User: The site on this bacterial NTP pyrophosphohydrolase mixes aromatic side chains with charged and polar groups, spread over helices and loops. How can a nanobody cover the greasy parts while giving the polar ones partners to replace the water they lose?

Target: MTDLTRFLDAQADSYDTALAELRAGRKATHWMWYIFPQLAALGRSATAKFYGIADMAEARAYLADPALGPRLVECAEAVIAHGDKPAEEIMGPVDALKLRSSATLFDRAGGNGVFKGVLNTFYGGAPCPLTLQELDRGP

Starting nanobody: EVQLVESGGGLVQPGRSLTLSCAASGFTVGNYFMGWYRQAPGKQRELVAAILGRSTLYADSVKGRFTISRDNAKNSIYLQMNSLRPEDTALYYCAADIDPDVDNLYWGQGTQVTVSS

A model of the two together, with the target as the first chain:
Amino acid sequence: MTDLTRFLDAQADSYDTALAELRAGRKATHWMWYIFPQLAALGRSATAKFYGIADMAEARAYLADPALGPRLVECAEAVIAHGDKPAEEIMGPVDALKLRSSATLFDRAGGNGVFKGVLNTFYGGAPCPLTLQELDRGP
Amino acid sequence: EVQLVESGGGLVQPGRSLTLSCAASGFTVGNYFMGWYRQAPGKQRELVAAILGRSTLYADSVKGRFTISRDNAKNSIYLQMNSLRPEDTALYYCAADIDPDVDNLYWGQGTQVTVSS
């Protein structure tokens, strides 16, 4: 069974703040690692790797989780609402790259259309090439 | 001003137990990634166990034998090592990721664990 406890623990005190910042169109605090997770292999820091998604099976489990899946969709919808400005203006250039990576991963994992919506809104429909490259390597 | 000081290493026989301690100063444990790494002779340093918030991770080679814990009052983390094996022989390092936006861990000096009969 895939253990997603680290995401639930991190979000227990931070989810409402993260969602409020996204709805306001400006990220002000640090939550990117566990609100829009990316593949662990792409993480640069020990913290980023700790909150990294190990593989496609974990990405699918994340989407299927009754709390984490709906939260990811809700956050993606909130960021799309600010599609009148670039993602870099909403969350800065580093986190904008993480958003692209996360949306690419969860679109491939079979999420609803919202993750394609993130890519279309902010990235011209172009997925993160590093994410696709890692997924094509396999385990 | 950030310092990590390991203690508790030593020479032990296979099957025995040892507790490593890491006292932190210059920051508050519990808010940041902290981990135990080890480096055996001729090998690369590897993550053994990590703690962040309430969540822990373990290397497959130590699952069920090693336990990481944190004492916020003492600003310290610990590694309880049970059922020690000769292949656990290594220099053990405490590490903290205080600025997770950069790839820069803070390290202690290490404490030697030698498992030999």

Reply: The structures and binding outcomes discussed here are all computational predictions, not measurements. Numbering runs sequentially along each chain, without an antibody scheme.

In the starting model, binder F33 in CDR1 and L52, S55 and L57 in CDR2 gather around target F50. In CDR3, D97 hydrogen-bonds to target A46 and T47, while P100 lies against target W33 and T47. Each mutant is built on, and compared with, the best design so far, the incumbent.

User: What does S55→E do to the binder's predicted affinity?

Reply: Lowers it, so the starting design stays. Binder S55 nestles against target R6 and F50 and hydrogen-bonds to D9. The mutant has no reliable modelled placement, but glutamate plausibly suffers from being longer, unable to donate that bond, and negative beside an aspartate.

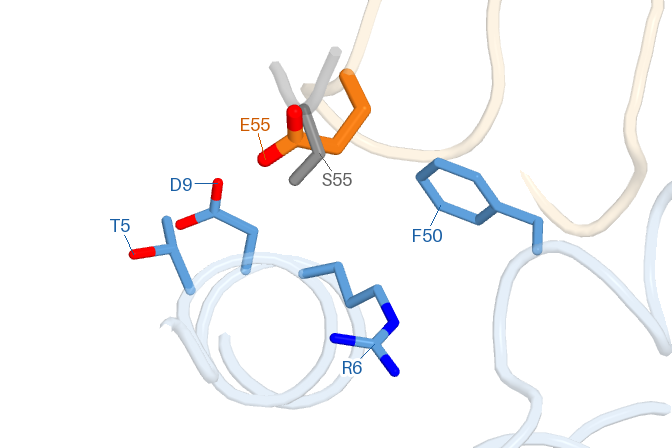
S55→E is shown with the old side chain gray, the new one orange, and target T5, R6, D9 and F50 blue. These views use one predicted model apiece and draw its polar contacts as dashes; some don't hold up in repeat predictions, and the text doesn't count them.

User: Does D97→E weaken or strengthen the modelled grip?

Reply: Strengthens it, and this mutant becomes the incumbent. Binder D97 hydrogen-bonds to the backbone of target A46 and T47 and to the T47 side chain. E97 keeps those bonds and also rests against target S45. A helix begins here, and its exposed backbone amides suit a carboxylate, which the longer side chain may position more comfortably.

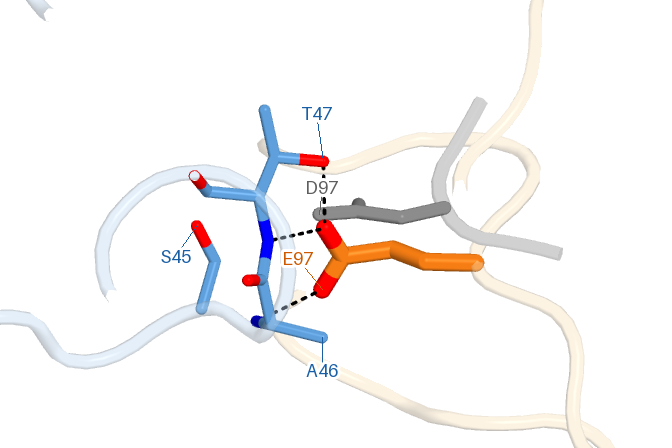
D97→E is shown beside target S45, A46 and T47.

User: How does L57→Q compare with the incumbent?

Reply: It outperforms it in predicted affinity and is carried forward. Binder L57 leans on target R6 and F50. Glutamine gives up R6 but stays against F50 and hydrogen-bonds to its backbone. Satisfying that polar group probably outweighs the lost contact.

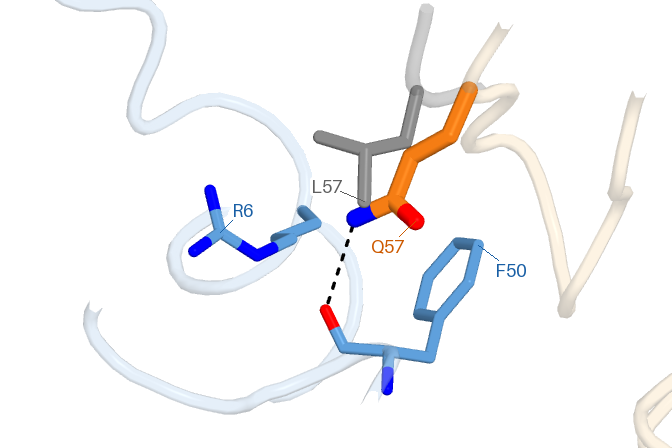
L57→Q is shown beside target R6 and F50.

User: Would one anticipate T56→Q binding less well than the incumbent?

Reply: No, comparable binding is predicted, and T56 stays. Either side chain only grazes target F50, so the extra length appears to find nothing useful.

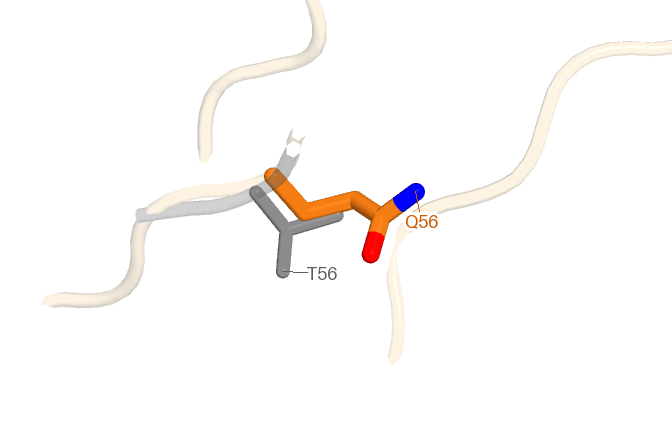
T56→Q is shown with no target residue near enough to draw.

User: L105→F would impair recognition of the target. True or false?

Reply: True, predicted recognition is impaired, so L105 stays. This CDR3 leucine just brushes target A46, whereas phenylalanine settles against it. The contacts do not explain the loss, and more contact evidently need not mean a better design.

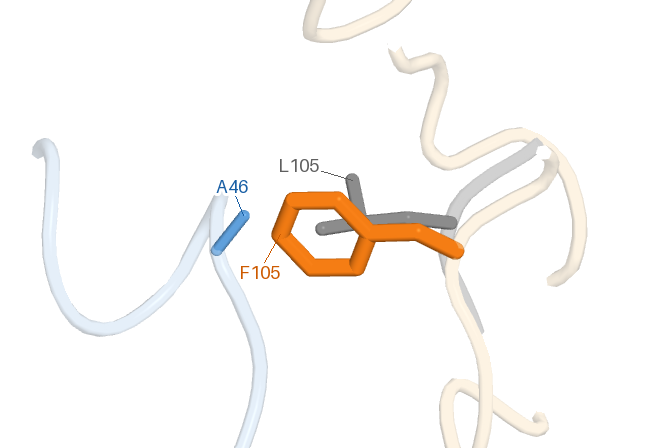
L105→F is shown beside target A46.

User: Does F33→H + A50→Y improve binding?

Reply: No, it makes predicted binding far worse, and neither substitution is kept. Binder F33 lies against target A46 and F50, and binder A50 also meets target F50. The mutant cannot be placed with confidence. Histidine may be too polar for this patch, or tyrosine too bulky for alanine's space, but their effects cannot be separated.

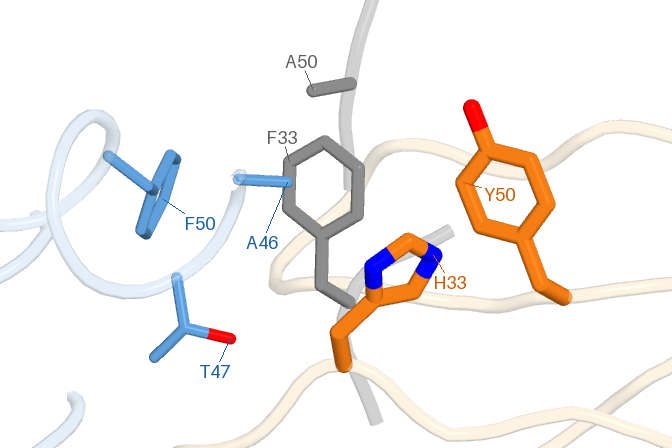
F33→H + A50→Y is shown beside target A46, T47 and F50.

User: What does S55→E do to affinity now that the binder carries E97 and Q57?

Reply: Lowers it sharply in the prediction, so S55 stays. Serine still touches target R6 and F50 and bonds to D9, while the glutamate mutant again lacks a dependable pose. Gains elsewhere apparently cannot offset a larger, acidic residue beside D9.

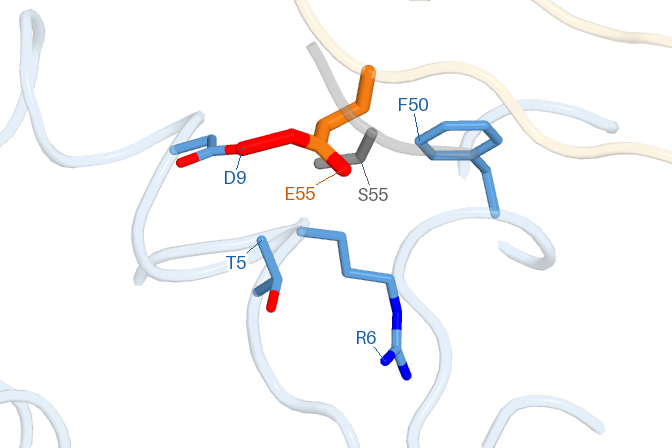
S55→E is shown among target T5, R6, D9 and F50.

User: Does E97→A weaken or strengthen the grip?

Reply: It greatly weakens the predicted grip, and E97 is retained. Alanine cannot make glutamate's side-chain hydrogen bonds to target A46 and T47, and no convincing complex emerges. As a lone substitution, it suggests that the binder's acidic side chain is an anchor.

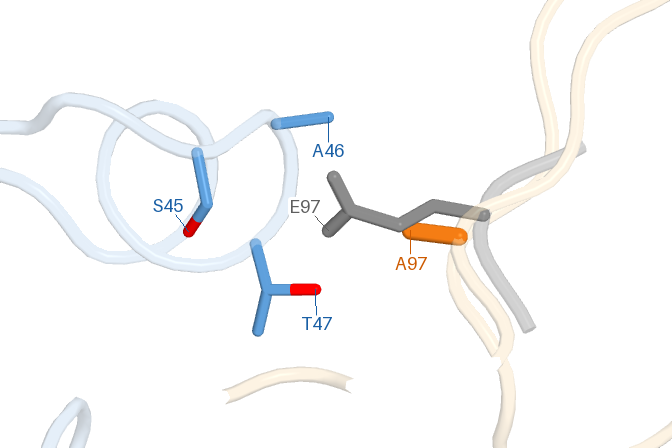
E97→A is shown beside target S45, A46 and T47.

User: How does S55→P compare with the incumbent in affinity?

Reply: It is predicted to fall far short and is dropped. Proline lacks the hydroxyl that serine offers target D9, and it restricts the backbone, possibly distorting CDR2. The mutant's pose is uncertain, but a lost hydrogen-bond donor would fit both the proline and glutamate results.

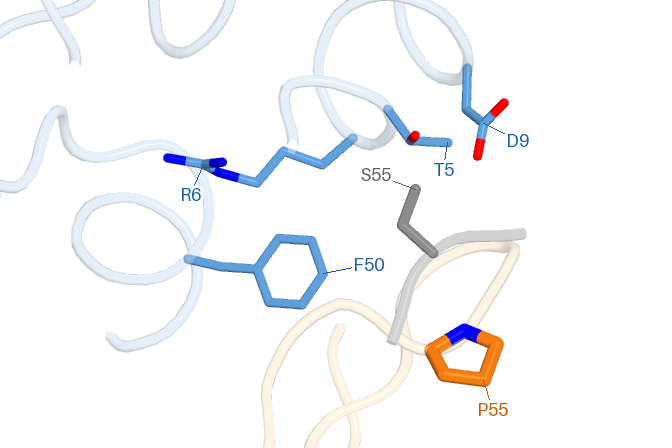
S55→P is laid onto the earlier design's pose, beside target T5, R6, D9 and F50.

User: Would one anticipate L52→A binding less well?

Reply: Yes, weaker binding is predicted, so L52 stays. Binder L52 sits against target F50 and Y51. Alanine still touches these rings, but a methyl group presumably buries less of their surface than leucine's branched chain does.

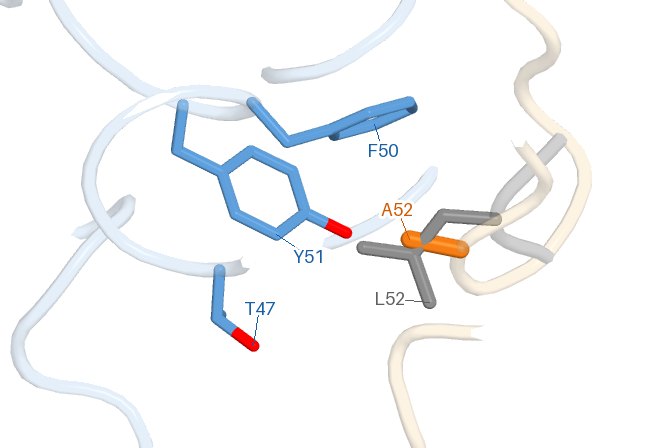
L52→A is shown beside target T47, F50 and Y51.

User: F33→L + E97→T would impair recognition. True or false?

Reply: True, predicted recognition is severely impaired, and the incumbent stands. Leucine removes the binder's aromatic ring from target A46 and F50, while threonine lacks the reach and charge that glutamate brings to A46 and T47. The new contacts cannot be modelled reliably. Losing E97 might account for everything, so leucine's own effect is unknown.

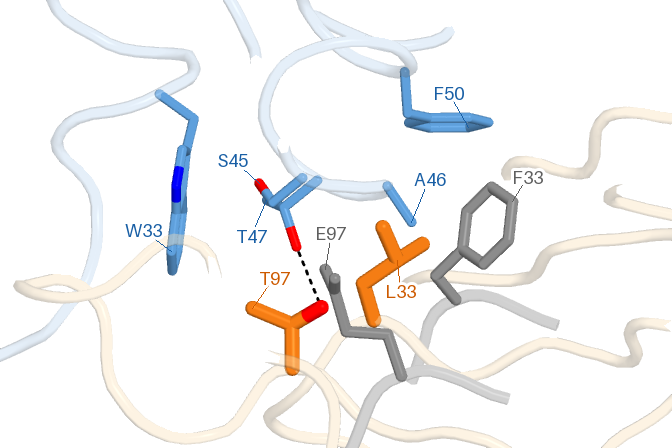
F33→L + E97→T is shown beside target W33, S45, A46, T47 and F50.

User: Does D101→Y + D103→P improve binding?

Reply: Yes, predicted binding improves, and both substitutions join the incumbent. Binder D101 hardly reaches target H30. Y101 lies against target H30, W33, V94 and D95 and hydrogen-bonds to K27 and D95, a mixed surface that suits a ring tipped with a hydroxyl.

Binder D103 only skims target R44 and S45 in the previous incumbent, whereas P103 fits against them and may stiffen CDR3. The substitutions arrive together, so neither can take the credit alone.

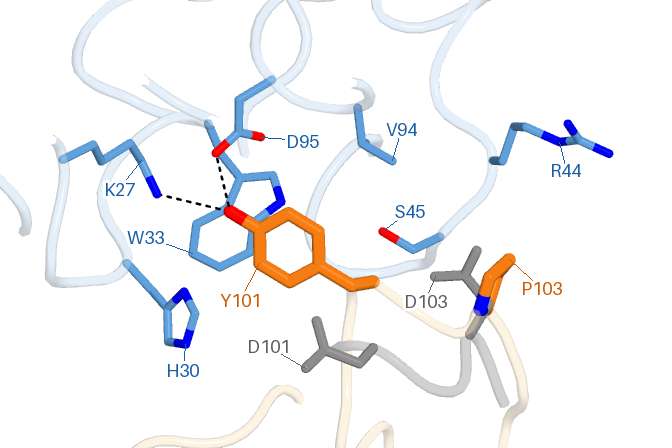
D101→Y + D103→P is shown among target K27, H30, W33, R44, S45, V94 and D95.

User: What does E97→R do to affinity?

Reply: Predicted affinity drops steeply, so E97 stays. Glutamate accepts hydrogen bonds from the backbone of target A46 and T47. The mutant has no trustworthy pose, but arginine, a positively charged donor, is probably a poor match for the start of a helix.

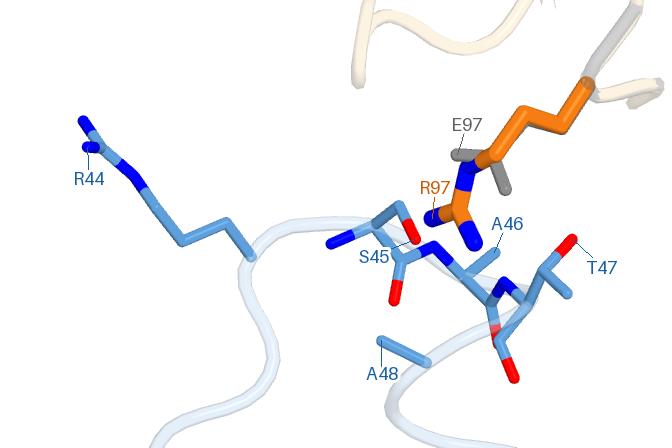
E97→R is laid onto the earlier design's pose, beside target R44, S45, A46, T47 and A48.

User: Does E97→L + P100→F weaken or strengthen the grip?

Reply: It weakens the computed grip greatly, and both are discarded. Leucine cannot replace glutamate's hydrogen bonds. Binder P100 rests on target W33 and T47, with its backbone bonded to S45, and phenylalanine might upset that fit. With the complex unresolved and E97 also gone, proline's importance remains open.

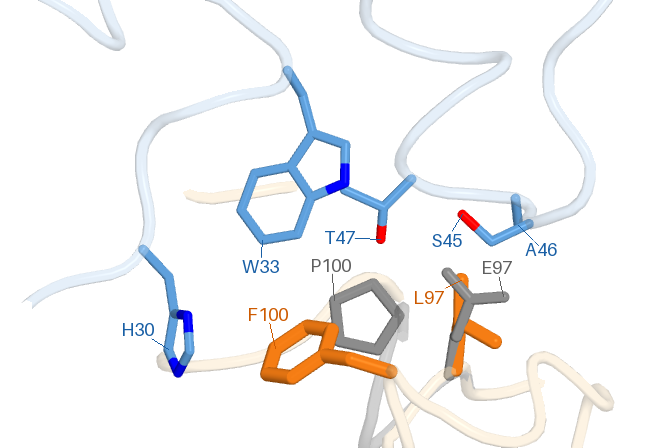
E97→L + P100→F is laid onto the earlier design's pose, beside target H30, W33, S45, A46 and T47.

User: How does F33→Y compare with the incumbent?

Reply: It matches it closely in predicted affinity, and F33 stays. Either ring lies against target A46 and F50, so the added hydroxyl seems tolerated without contributing.

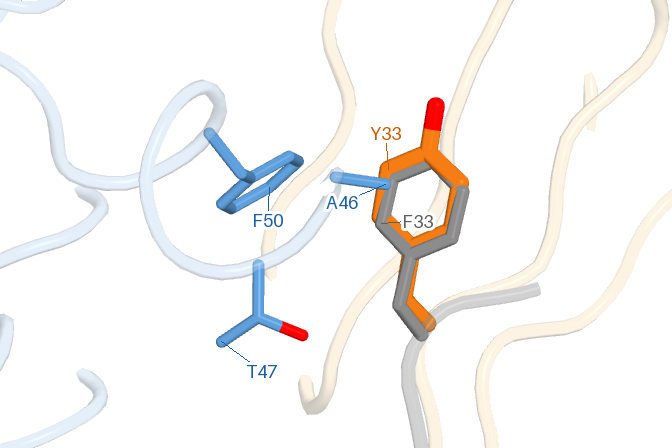
F33→Y is shown beside target A46, T47 and F50.

User: Would one anticipate N31→D binding less well?

Reply: No, comparable binding is expected, and N31 stays. Neither residue at this CDR1 position keeps steady contact with the target, which probably explains why the added charge matters little.

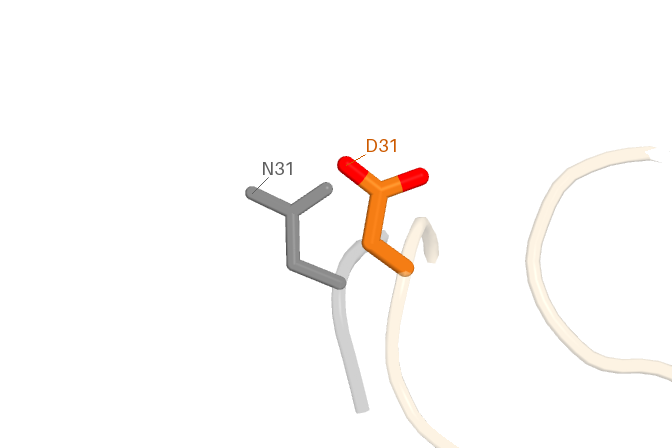
N31→D is shown with no target residue close enough to appear.

User: R54→Y would impair recognition. True or false?

Reply: False, predicted recognition holds steady, and the incumbent keeps R54. This CDR2 arginine forms a salt bridge with target D9, which tyrosine scarcely touches. The contacts alone do not explain the tie, though salt bridges exposed to water often contribute little.

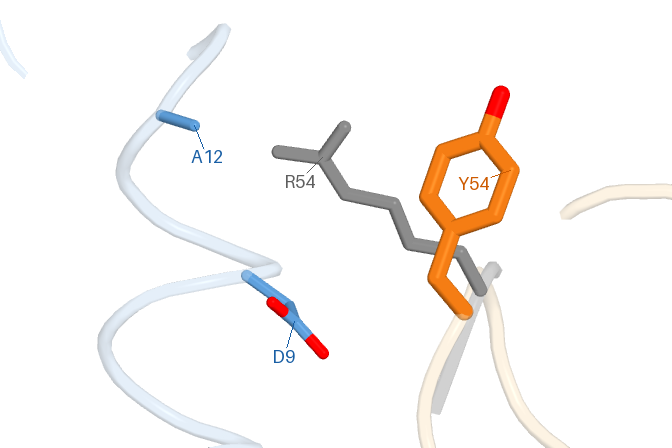
R54→Y is shown beside target D9 and A12.

User: Which design comes out best overall?

Reply: The one carrying L57→Q + D97→E + D101→Y + D103→P. It is predicted to bind far better than the start, with moderate confidence in its modelled interface.

Its sequence is: EVQLVESGGGLVQPGRSLTLSCAASGFTVGNYFMGWYRQAPGKQRELVAAILGRSTQYADSVKGRFTISRDNAKNSIYLQMNSLRPEDTALYYCAAEIDPYVPNLYWGQGTQVTVSS

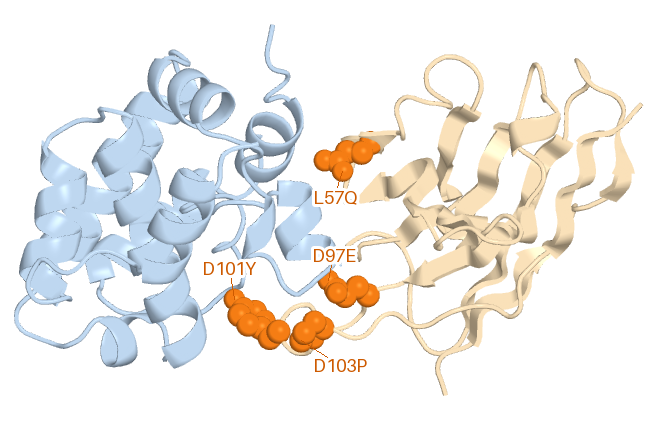
The whole final complex is shown with the target pale blue, the binder pale orange, and side chains that differ from the start as orange spheres.

User: What does this target want from a binder?

Reply: The predictions favor a carboxylate at binder position 97, preferably glutamate, facing the helix start at target A46 and T47. Around target F50, they favor phenylalanine or tyrosine at binder 33, leucine over alanine at 52, and glutamine at 57 to reach the backbone. Binder 55 does best as serine, a small donor beside target D9. In CDR3, they favor Y101 and P103 together, covering the target's H30, W33 and D95 patch and its R44 and S45 loop. Binder A50 and P100 also make contact, though their individual worth is untested.

The predictions argue against losing the acid at binder 97, placing glutamate or proline at 55, putting phenylalanine at 105, or combining histidine at 33 with tyrosine at 50.